# Side-chain swaps in a nanobody against a bacterial sensory transduction regulator

The starting design was a 117-residue nanobody (VHH) modelled against a bacterial sensory transduction regulator, or possibly one domain of it. It sat across a set of strands and neighbouring loops, with CDR2 supplying most of the contact. All structures and binding effects described here were predicted by computation, not measured.

Target sequence: MDKNEVLEKLEVLGFDIEEVPDFGYIFKFEGLTLLYMPDDDEDFLRFAAPNVFDVTDENRAFVLEVVNETNLTIKYSKVCAYGEQVWVFYEYRMFGGELEDIIEHSLYLLRATVALFHRKVEGSDIEVNENYDEKGEES

Starting nanobody: EVQLVESGGGLVQTGGSLRLSCTASGSIDDFYVIGWYRQVPGTQYELVAGILFRVTIKYEDSVKGRFTISRDNAKNTLYLQMNSLKPEDTGMYYCAGKSLDEKDYSWGQGTQVTVSS

The two are predicted to dock like this:
Amino acid sequence: MDKNEVLEKLEVLGFDIEEVPDFGYIFKFEGLTLLYMPDDDEDFLRFAAPNVFDVTDENRAFVLEVVNETNLTIKYSKVCAYGEQVWVFYEYRMFGGELEDIIEHSLYLLRATVALFHRKVEGSDIEVNENYDEKGEES
Amino acid sequence: EVQLVESGGGLVQTGGSLRLSCTASGSIDDFYVIGWYRQVPGTQYELVAGILFRVTIKYEDSVKGRFTISRDNAKNTLYLQMNSLKPEDTGMYYCAGKSLDEKDYSWGQGTQVTVSS
Repeated sequence: MDKNEVLEKLEVLGFDIEEVPDFGYIFKFEGLTLLYMPDDDEDFLRFAAPNVFDVTDENRAFVLEVVNETNLTIKYSKVCAYGEQVWVFYEYRMFGGELEDIIEHSLYLLRATVALFHRKVEGSDIEVNENYDEKGEES
Repeated sequence: EVQLVESGGGLVQTGGSLRLSCTASGSIDDFYVIGWYRQVPGTQYELVAGILFRVTIKYEDSVKGRFTISRDNAKNTLYLQMNSLKPEDTGMYYCAGKSLDEKDYSWGQGTQVTVSS
């Protein structure tokens, strides 16, 4: 699809779009800053929620466990440790269908995935050591 | 409100190197996007190299493999290492960035790079 089509639909949905030259477009959705990244492959729609959590040397192992657990639970979106940050990506290959519906789906899933990741980070009582007992016998 | 000050420009022969520096008066981490732009006489500004959200780096095609953008957070400084310089790299180089709580980009005053044949 053409990036101008995506931008037009985002504007119809009521978003204030800001261009970040050469990178993409940012907008606010329900407390998140989201990034629209036009793909060279016009068949793909790409959105991200950048920097939803900080990764440090102290928390890296824990964060990677939560990233993995979140990805095992969700569909369509993916959570990544990316540099010193956690990002959530939504990538969708267009084979037809209504662009506006797919955009709304992507925004909902990004918000839901960020919320799920945050709940797992904040509400996790599971110690990393408990998970390592089963893995660490041979390592 | 945050000021950006460039340095390191100059006259250099084709094939030479320069390192540009950009020092911020506030925290460089406040910019969700920051990069180097250039204006060749008679043209518009173009992105040379930029960093988005501190992790995503992009280069203009003509400088890939020759230029390297980097940050030193302890010194509050953004760098551009320019190697294998060509006459077409001649221009005024600006450091510019934007924070989420500002409406406009913050721009430095620029540093001249001149590459002689």

Residues are numbered sequentially along each chain, not by an antibody scheme. In CDR2, L52, F53, V55 and T56 lay against a largely hydrophobic target surface formed by F23, L35, P50, Y82 and W87. In CDR1, Y32 and V33 covered target V20, I26 and F23, while framework L47 touched target D22.

Hydrogen bonds ran from binder Y32 to target E18, from T56 to target Y82, and from K58 to the backbone of target D22, with a backbone hydrogen bond between F53 and target Q85. Binder R54 formed a salt bridge with target D54, and K98 in CDR3 formed another with target E18.

Each round made one swap in the parent, meaning the best design up to that point, and was compared with it.

## 1. L52F

The L52F variant ranked worse than the parent. The CDR2 leucine had rested against target F23 and L35, whereas with phenylalanine the model could not place the binder reliably. The swap preserved hydrophobic character, so the larger, rigid ring may have been the difficulty.

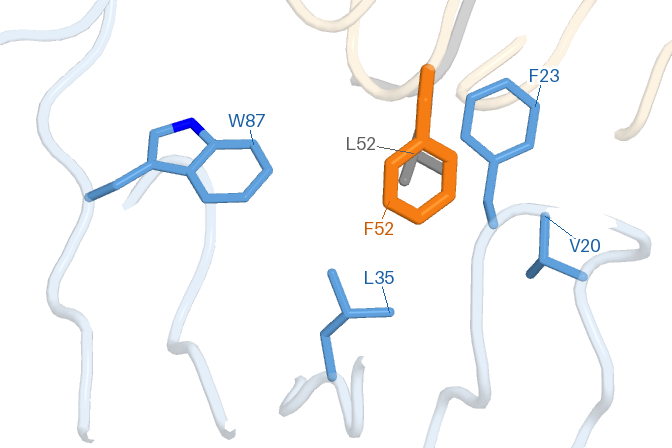
L52F near target V20, F23, L35 and W87, with the old side chain in gray, the new one in orange and target residues in blue. Throughout, dashed lines are the polar contacts of just the one model drawn; the description keeps to bonds found in a majority of the models.

## 2. F53I

Swapping F53 for isoleucine made binding less likely, by the model. This CDR2 phenylalanine had lain against target P50 and W87, and the variant had no dependable binding geometry. Proline and tryptophan both pair well with a flat aromatic face, which isoleucine cannot offer.

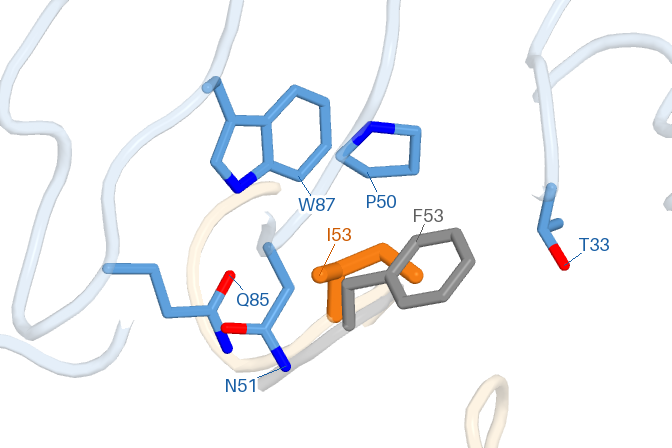
F53I overlaid on the parent's pose, with target T33, P50, N51, Q85 and W87.

## 3. V33L

V33L, in CDR1, also ranked worse. Valine had fitted against target V20 and F23, but the position of the leucine variant was uncertain. Leucine is longer and branches farther from the backbone, so it may have needed more room than was available.

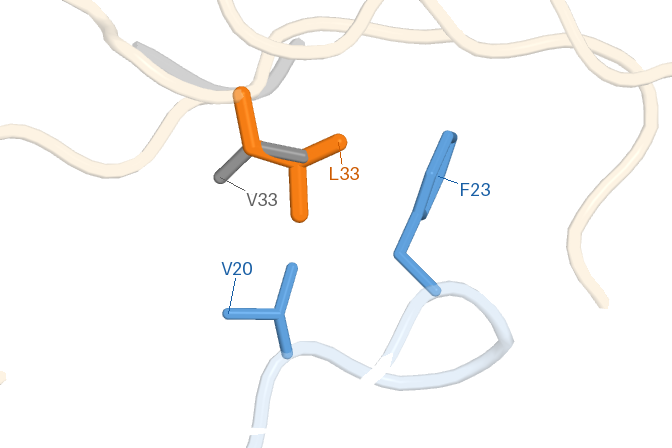
V33L beside target V20 and F23.

## 4. G50F

With G50F, the design ranked below the parent. The glycine, at the start of CDR2, had only grazed target F23, and adding a ring left the complex without a convincing arrangement. The space over the glycine may already have been needed by that target residue.

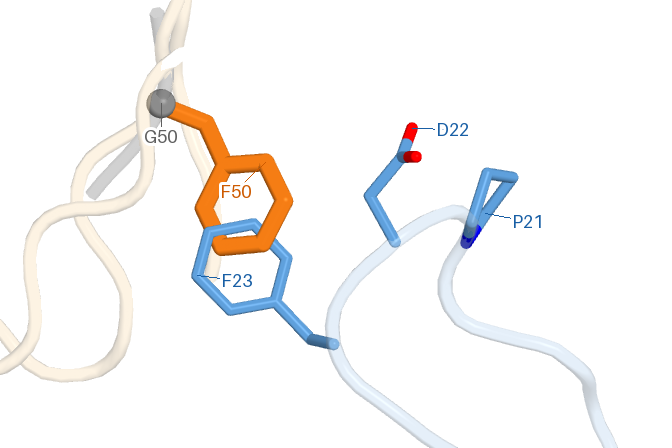
G50F superimposed on the parent's pose, with target P21, D22 and F23.

## 5. V55I

V55I left the ranking essentially unchanged. The CDR2 valine had touched target Y82 and W87, and isoleucine kept both while reaching G83 and Q85. The extra contact brought no evident gain, so valine was retained.

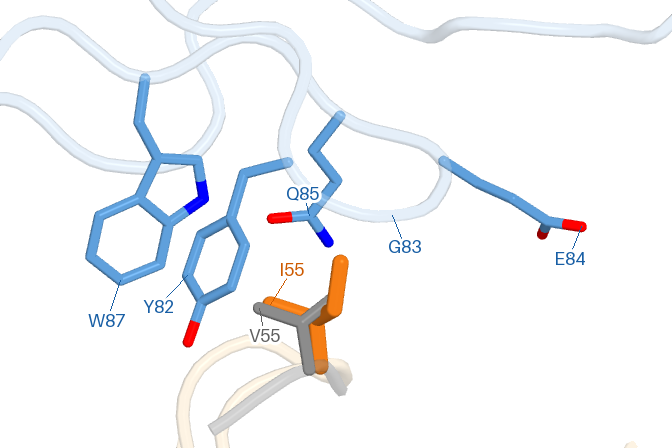
V55I among target Y82, G83, E84, Q85 and W87.

## 6. G50N

The model judged G50N less likely to bind. Glycine's faint contact with target F23 gave way to an unresolved pose. Asparagine is polar and much smaller than the phenylalanine of round 4, so their shared outcome suggested a shortage of room or a need for glycine's backbone freedom.

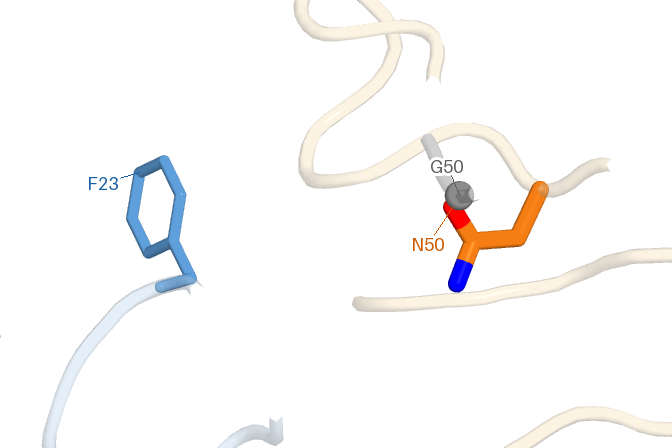
G50N next to target F23.

## 7. V55Y

Tyrosine in place of V55 ranked worse. Valine had sat against target Y82 and W87, while the V55Y variant could not be positioned with confidence. Since isoleucine had been accepted, a bulky aromatic ring probably exceeded what the site could hold.

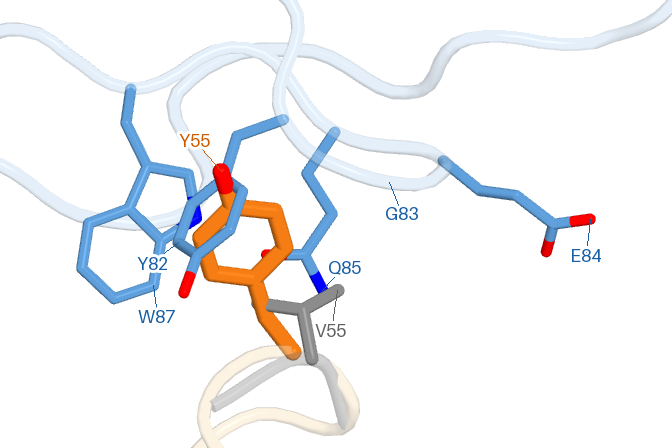
V55Y laid onto the parent's pose, with target Y82, G83, E84, Q85 and W87.

## 8. E102A

E102A ranked better and became the parent. Neither glutamate nor alanine at this CDR3 position touched the target consistently, so the contacts did not explain the gain. Removing a negative charge may have eased repulsion from an acidic target, or altered how the loop lay.

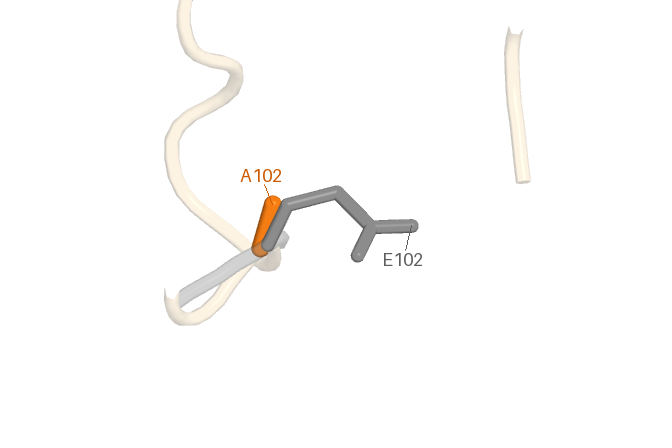
E102A, with no target residue near enough to be drawn.

## 9. T56I

T56I ranked far better and was carried forward alongside E102A. The CDR2 threonine had touched target F23 and hydrogen-bonded to Y82. Isoleucine gave up that bond but packed against target F23, Y82 and W87, while binder F53 gained contact with target I26.

Both side chains branch at the first carbon, so the swap kept a similar shape near the backbone while replacing a hydroxyl with hydrocarbon. Filling this aromatic surround was apparently worth more than the hydrogen bond.

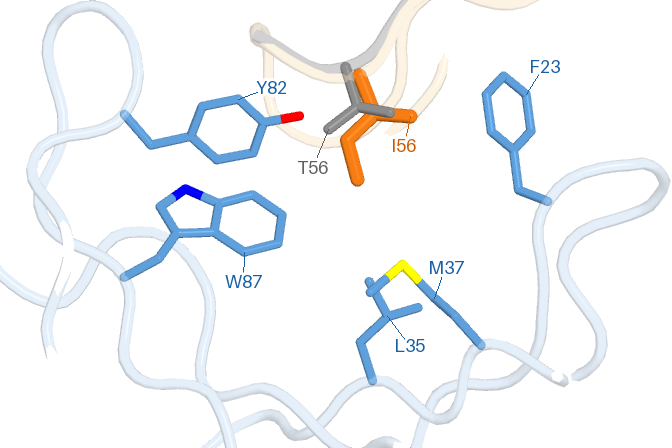
T56I with target F23, L35, M37, Y82 and W87.

## 10. G50L

By the model, G50L was far less likely to bind. Glycine had scarcely met target F23, and leucine yielded no trustworthy pose. Aromatic, polar and aliphatic replacements had now all lost ground, which implicated the addition of a sizeable side chain more than any particular chemistry.

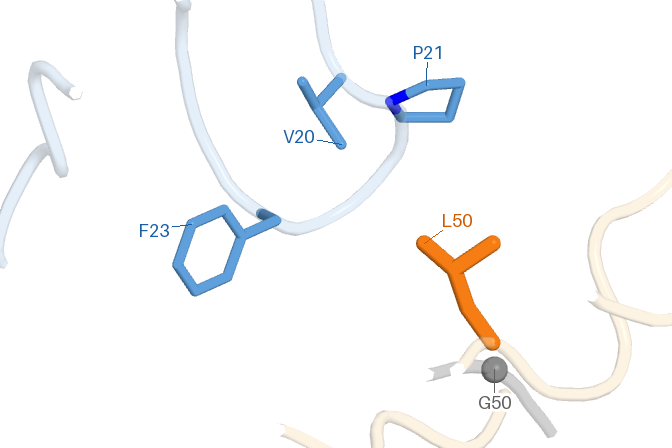
G50L near target V20, P21 and F23.

## 11. Y32F

Y32F improved the ranking and joined T56I and E102A in the parent. The CDR1 tyrosine had hydrogen-bonded to target E18 while its ring lay on V20 and I26. Phenylalanine kept the ring contacts without the bond. The hydroxyl may have repaid too little of the cost of shedding water, making a wholly nonpolar ring the better match.

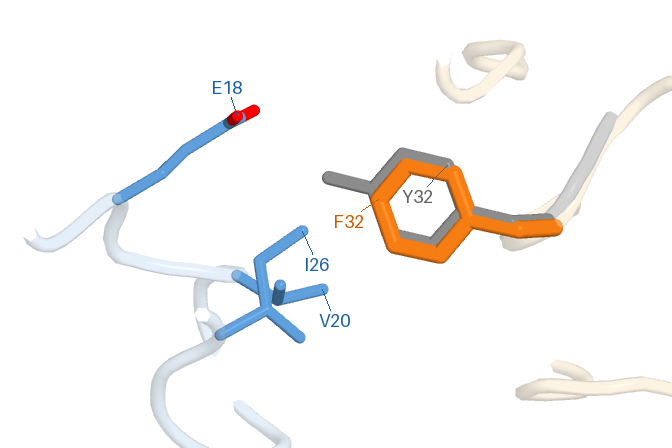
Y32F beside target E18, V20 and I26.

## 12. D29S

D29S ranked about level with the parent and was not kept. This CDR1 position had no lasting target contact as either aspartate or serine. Removing a negative charge was therefore not enough in itself, which limited any simple charge explanation for round 8.

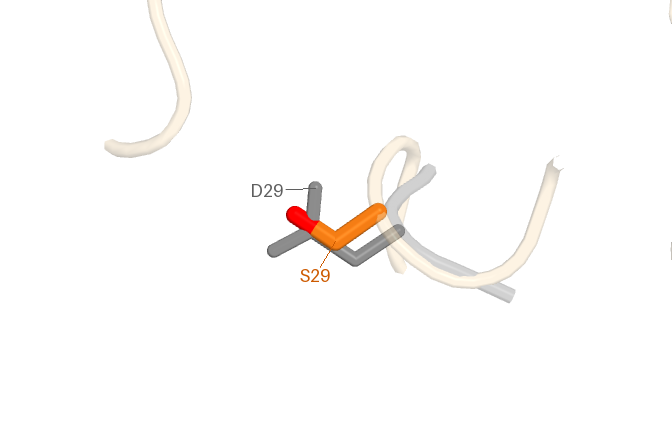
D29S, which has no target residue close enough to show.

## 13. F53A

Cutting F53 back to alanine ranked far worse. In this parent, the ring spanned target I26, L35, P50 and W87, and the residue made a backbone hydrogen bond with target Q85. Alanine retained only the W87 contact. Binder F32 now reached target P50, but that did not offset the loss. Together with F53I, this suggested that the site needed a broad aromatic side chain.

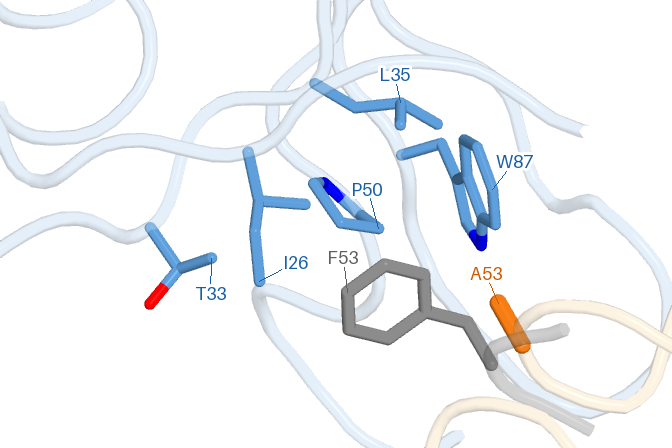
F53A with target I26, T33, L35, P50 and W87.

## 14. L52A

L52A was far less likely to bind, according to the model. Leucine had bridged target F23 and L35, whereas alanine reached only F23. Neighbouring binder F53 also lost contact with target I26. The leucine thus seemed both to fill space and to help seat the adjacent ring.

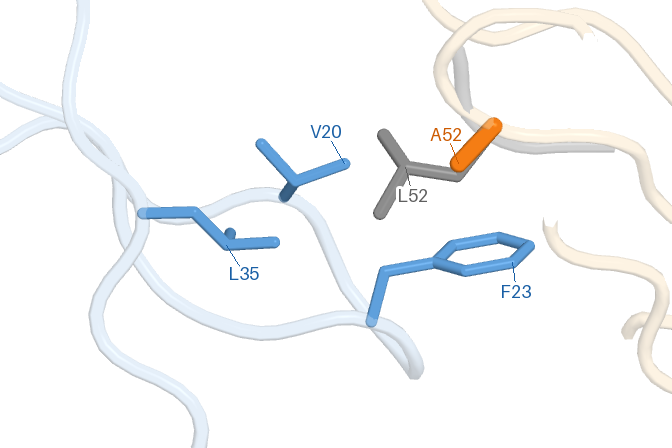
L52A near target V20, F23 and L35.

## 15. L52F

Repeated in the current parent, L52F ranked far worse. Unlike in round 1, the contacts could be read: phenylalanine kept leucine's partners, target F23 and L35, and added V20. They did not account for the drop, although a ring can touch more residues while fitting them less comfortably.

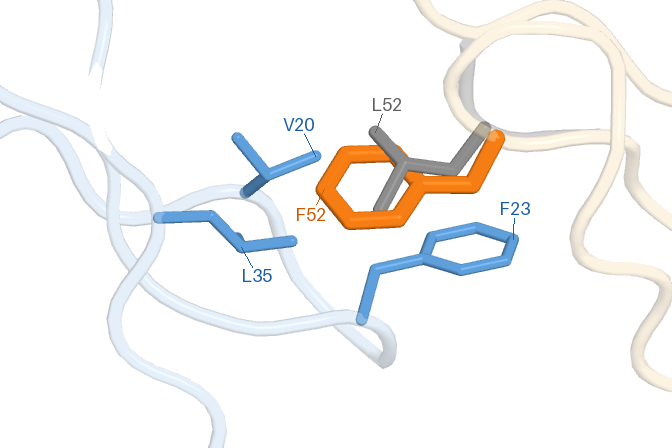
L52F with target V20, F23 and L35.

## 16. V33K

The V33K swap ranked far below the parent. Valine's packing against target V20 and F23 gave way to a complex the model could not settle. Lysine brought length and charge to a nonpolar spot, and since uncharged leucine had also ranked worse, size was plausibly part of the problem.

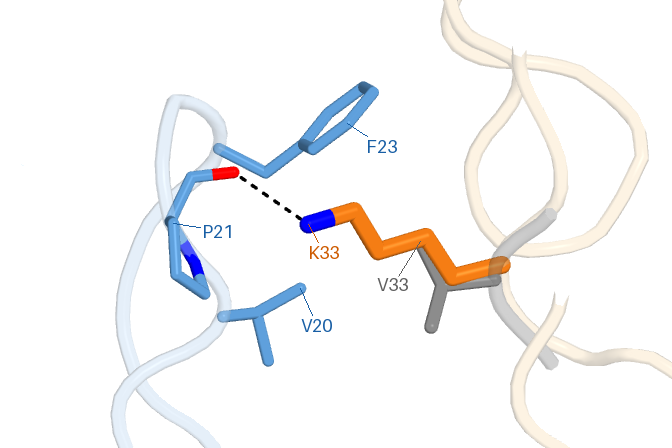
V33K near target V20, P21 and F23.

## 17. V55A

V55A made little difference to the ranking, and valine stayed. In this parent, valine touched target Y82, Q85 and W87, and alanine kept Y82 and W87. With alanine and isoleucine both tolerated but tyrosine disfavored, the position appeared to have an upper size limit and little preference below it.

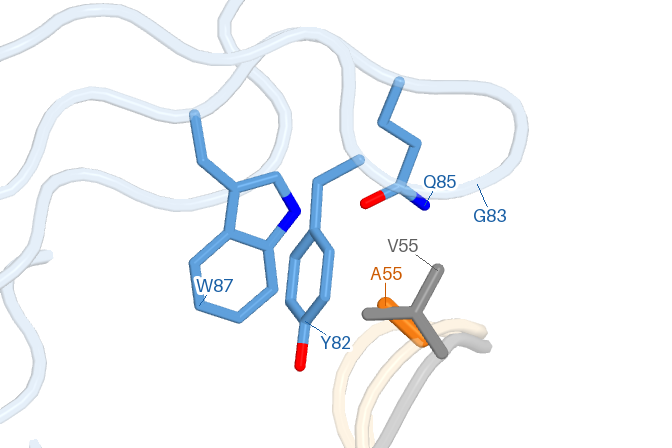
V55A among target Y82, G83, Q85 and W87.

## 18. L52Y

L52Y ranked far worse than the parent. Where leucine had met target F23 and L35, tyrosine met F23 and V20. Binder V33 lost its hold on target V20 and F23, and binder F53 exchanged target I26 for F23. The larger ring appeared to disturb the surrounding packing, leaving leucine ahead of both smaller and bulkier alternatives.

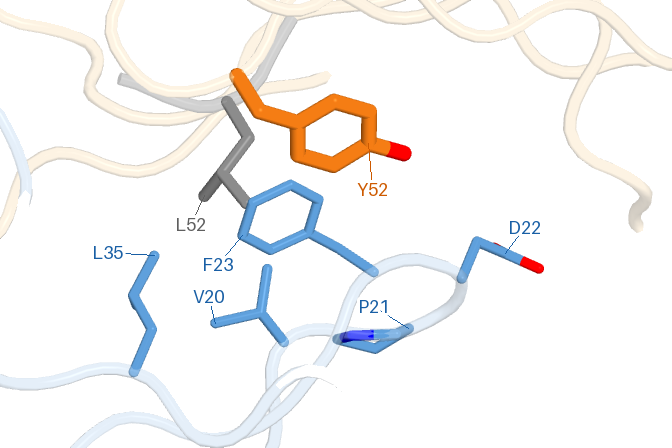
L52Y with target V20, P21, D22, F23 and L35.

## The resulting design

The best design was the one reached in round 11, carrying Y32F+T56I+E102A. It ranked far better than the start, with T56I providing the largest step, and its interface was predicted with moderate confidence. In this model, I56 also touched target M37, and both original salt bridges remained.

Final nanobody: EVQLVESGGGLVQTGGSLRLSCTASGSIDDFFVIGWYRQVPGTQYELVAGILFRVIIKYEDSVKGRFTISRDNAKNTLYLQMNSLKPEDTGMYYCAGKSLDAKDYSWGQGTQVTVSS

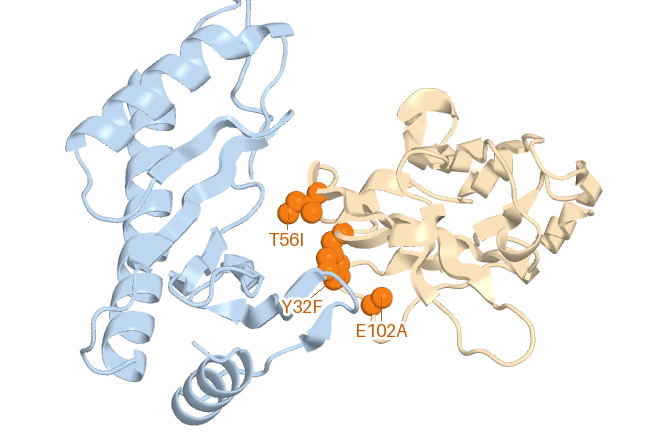
The final complex, with the target in pale blue, the binder in pale orange and side chains that differ from the start as orange spheres.

## What the predictions favor for this target

The predictions favored closely fitted nonpolar side chains over the target surface formed by V20, F23, I26, L35, P50, Y82 and W87. CDR2 carried most of this interface, with a medium-sized leucine at binder position 52, an aromatic phenylalanine at 53 and a branched isoleucine at 56. CDR1 complemented it with phenylalanine at 32 and a compact valine at 33. At both 32 and 56, a nonpolar residue ranked above one that made a hydrogen bond.

Binder position 55 accepted alanine, valine or isoleucine. Away from the contacts, alanine was preferred to glutamate at 102 for reasons that remained unclear. The polar links from binder R54, K58 and K98 to target D54, D22 and E18, respectively, persisted but were never tested by a swap.

The changes to avoid, by the model, were sizeable side chains in place of binder G50, longer residues at 33, aromatic rings at 52, tyrosine at 55, and any trimming of L52 or F53. Added bulk was especially disfavored at 33, 50 and 52, all of which faced target F23.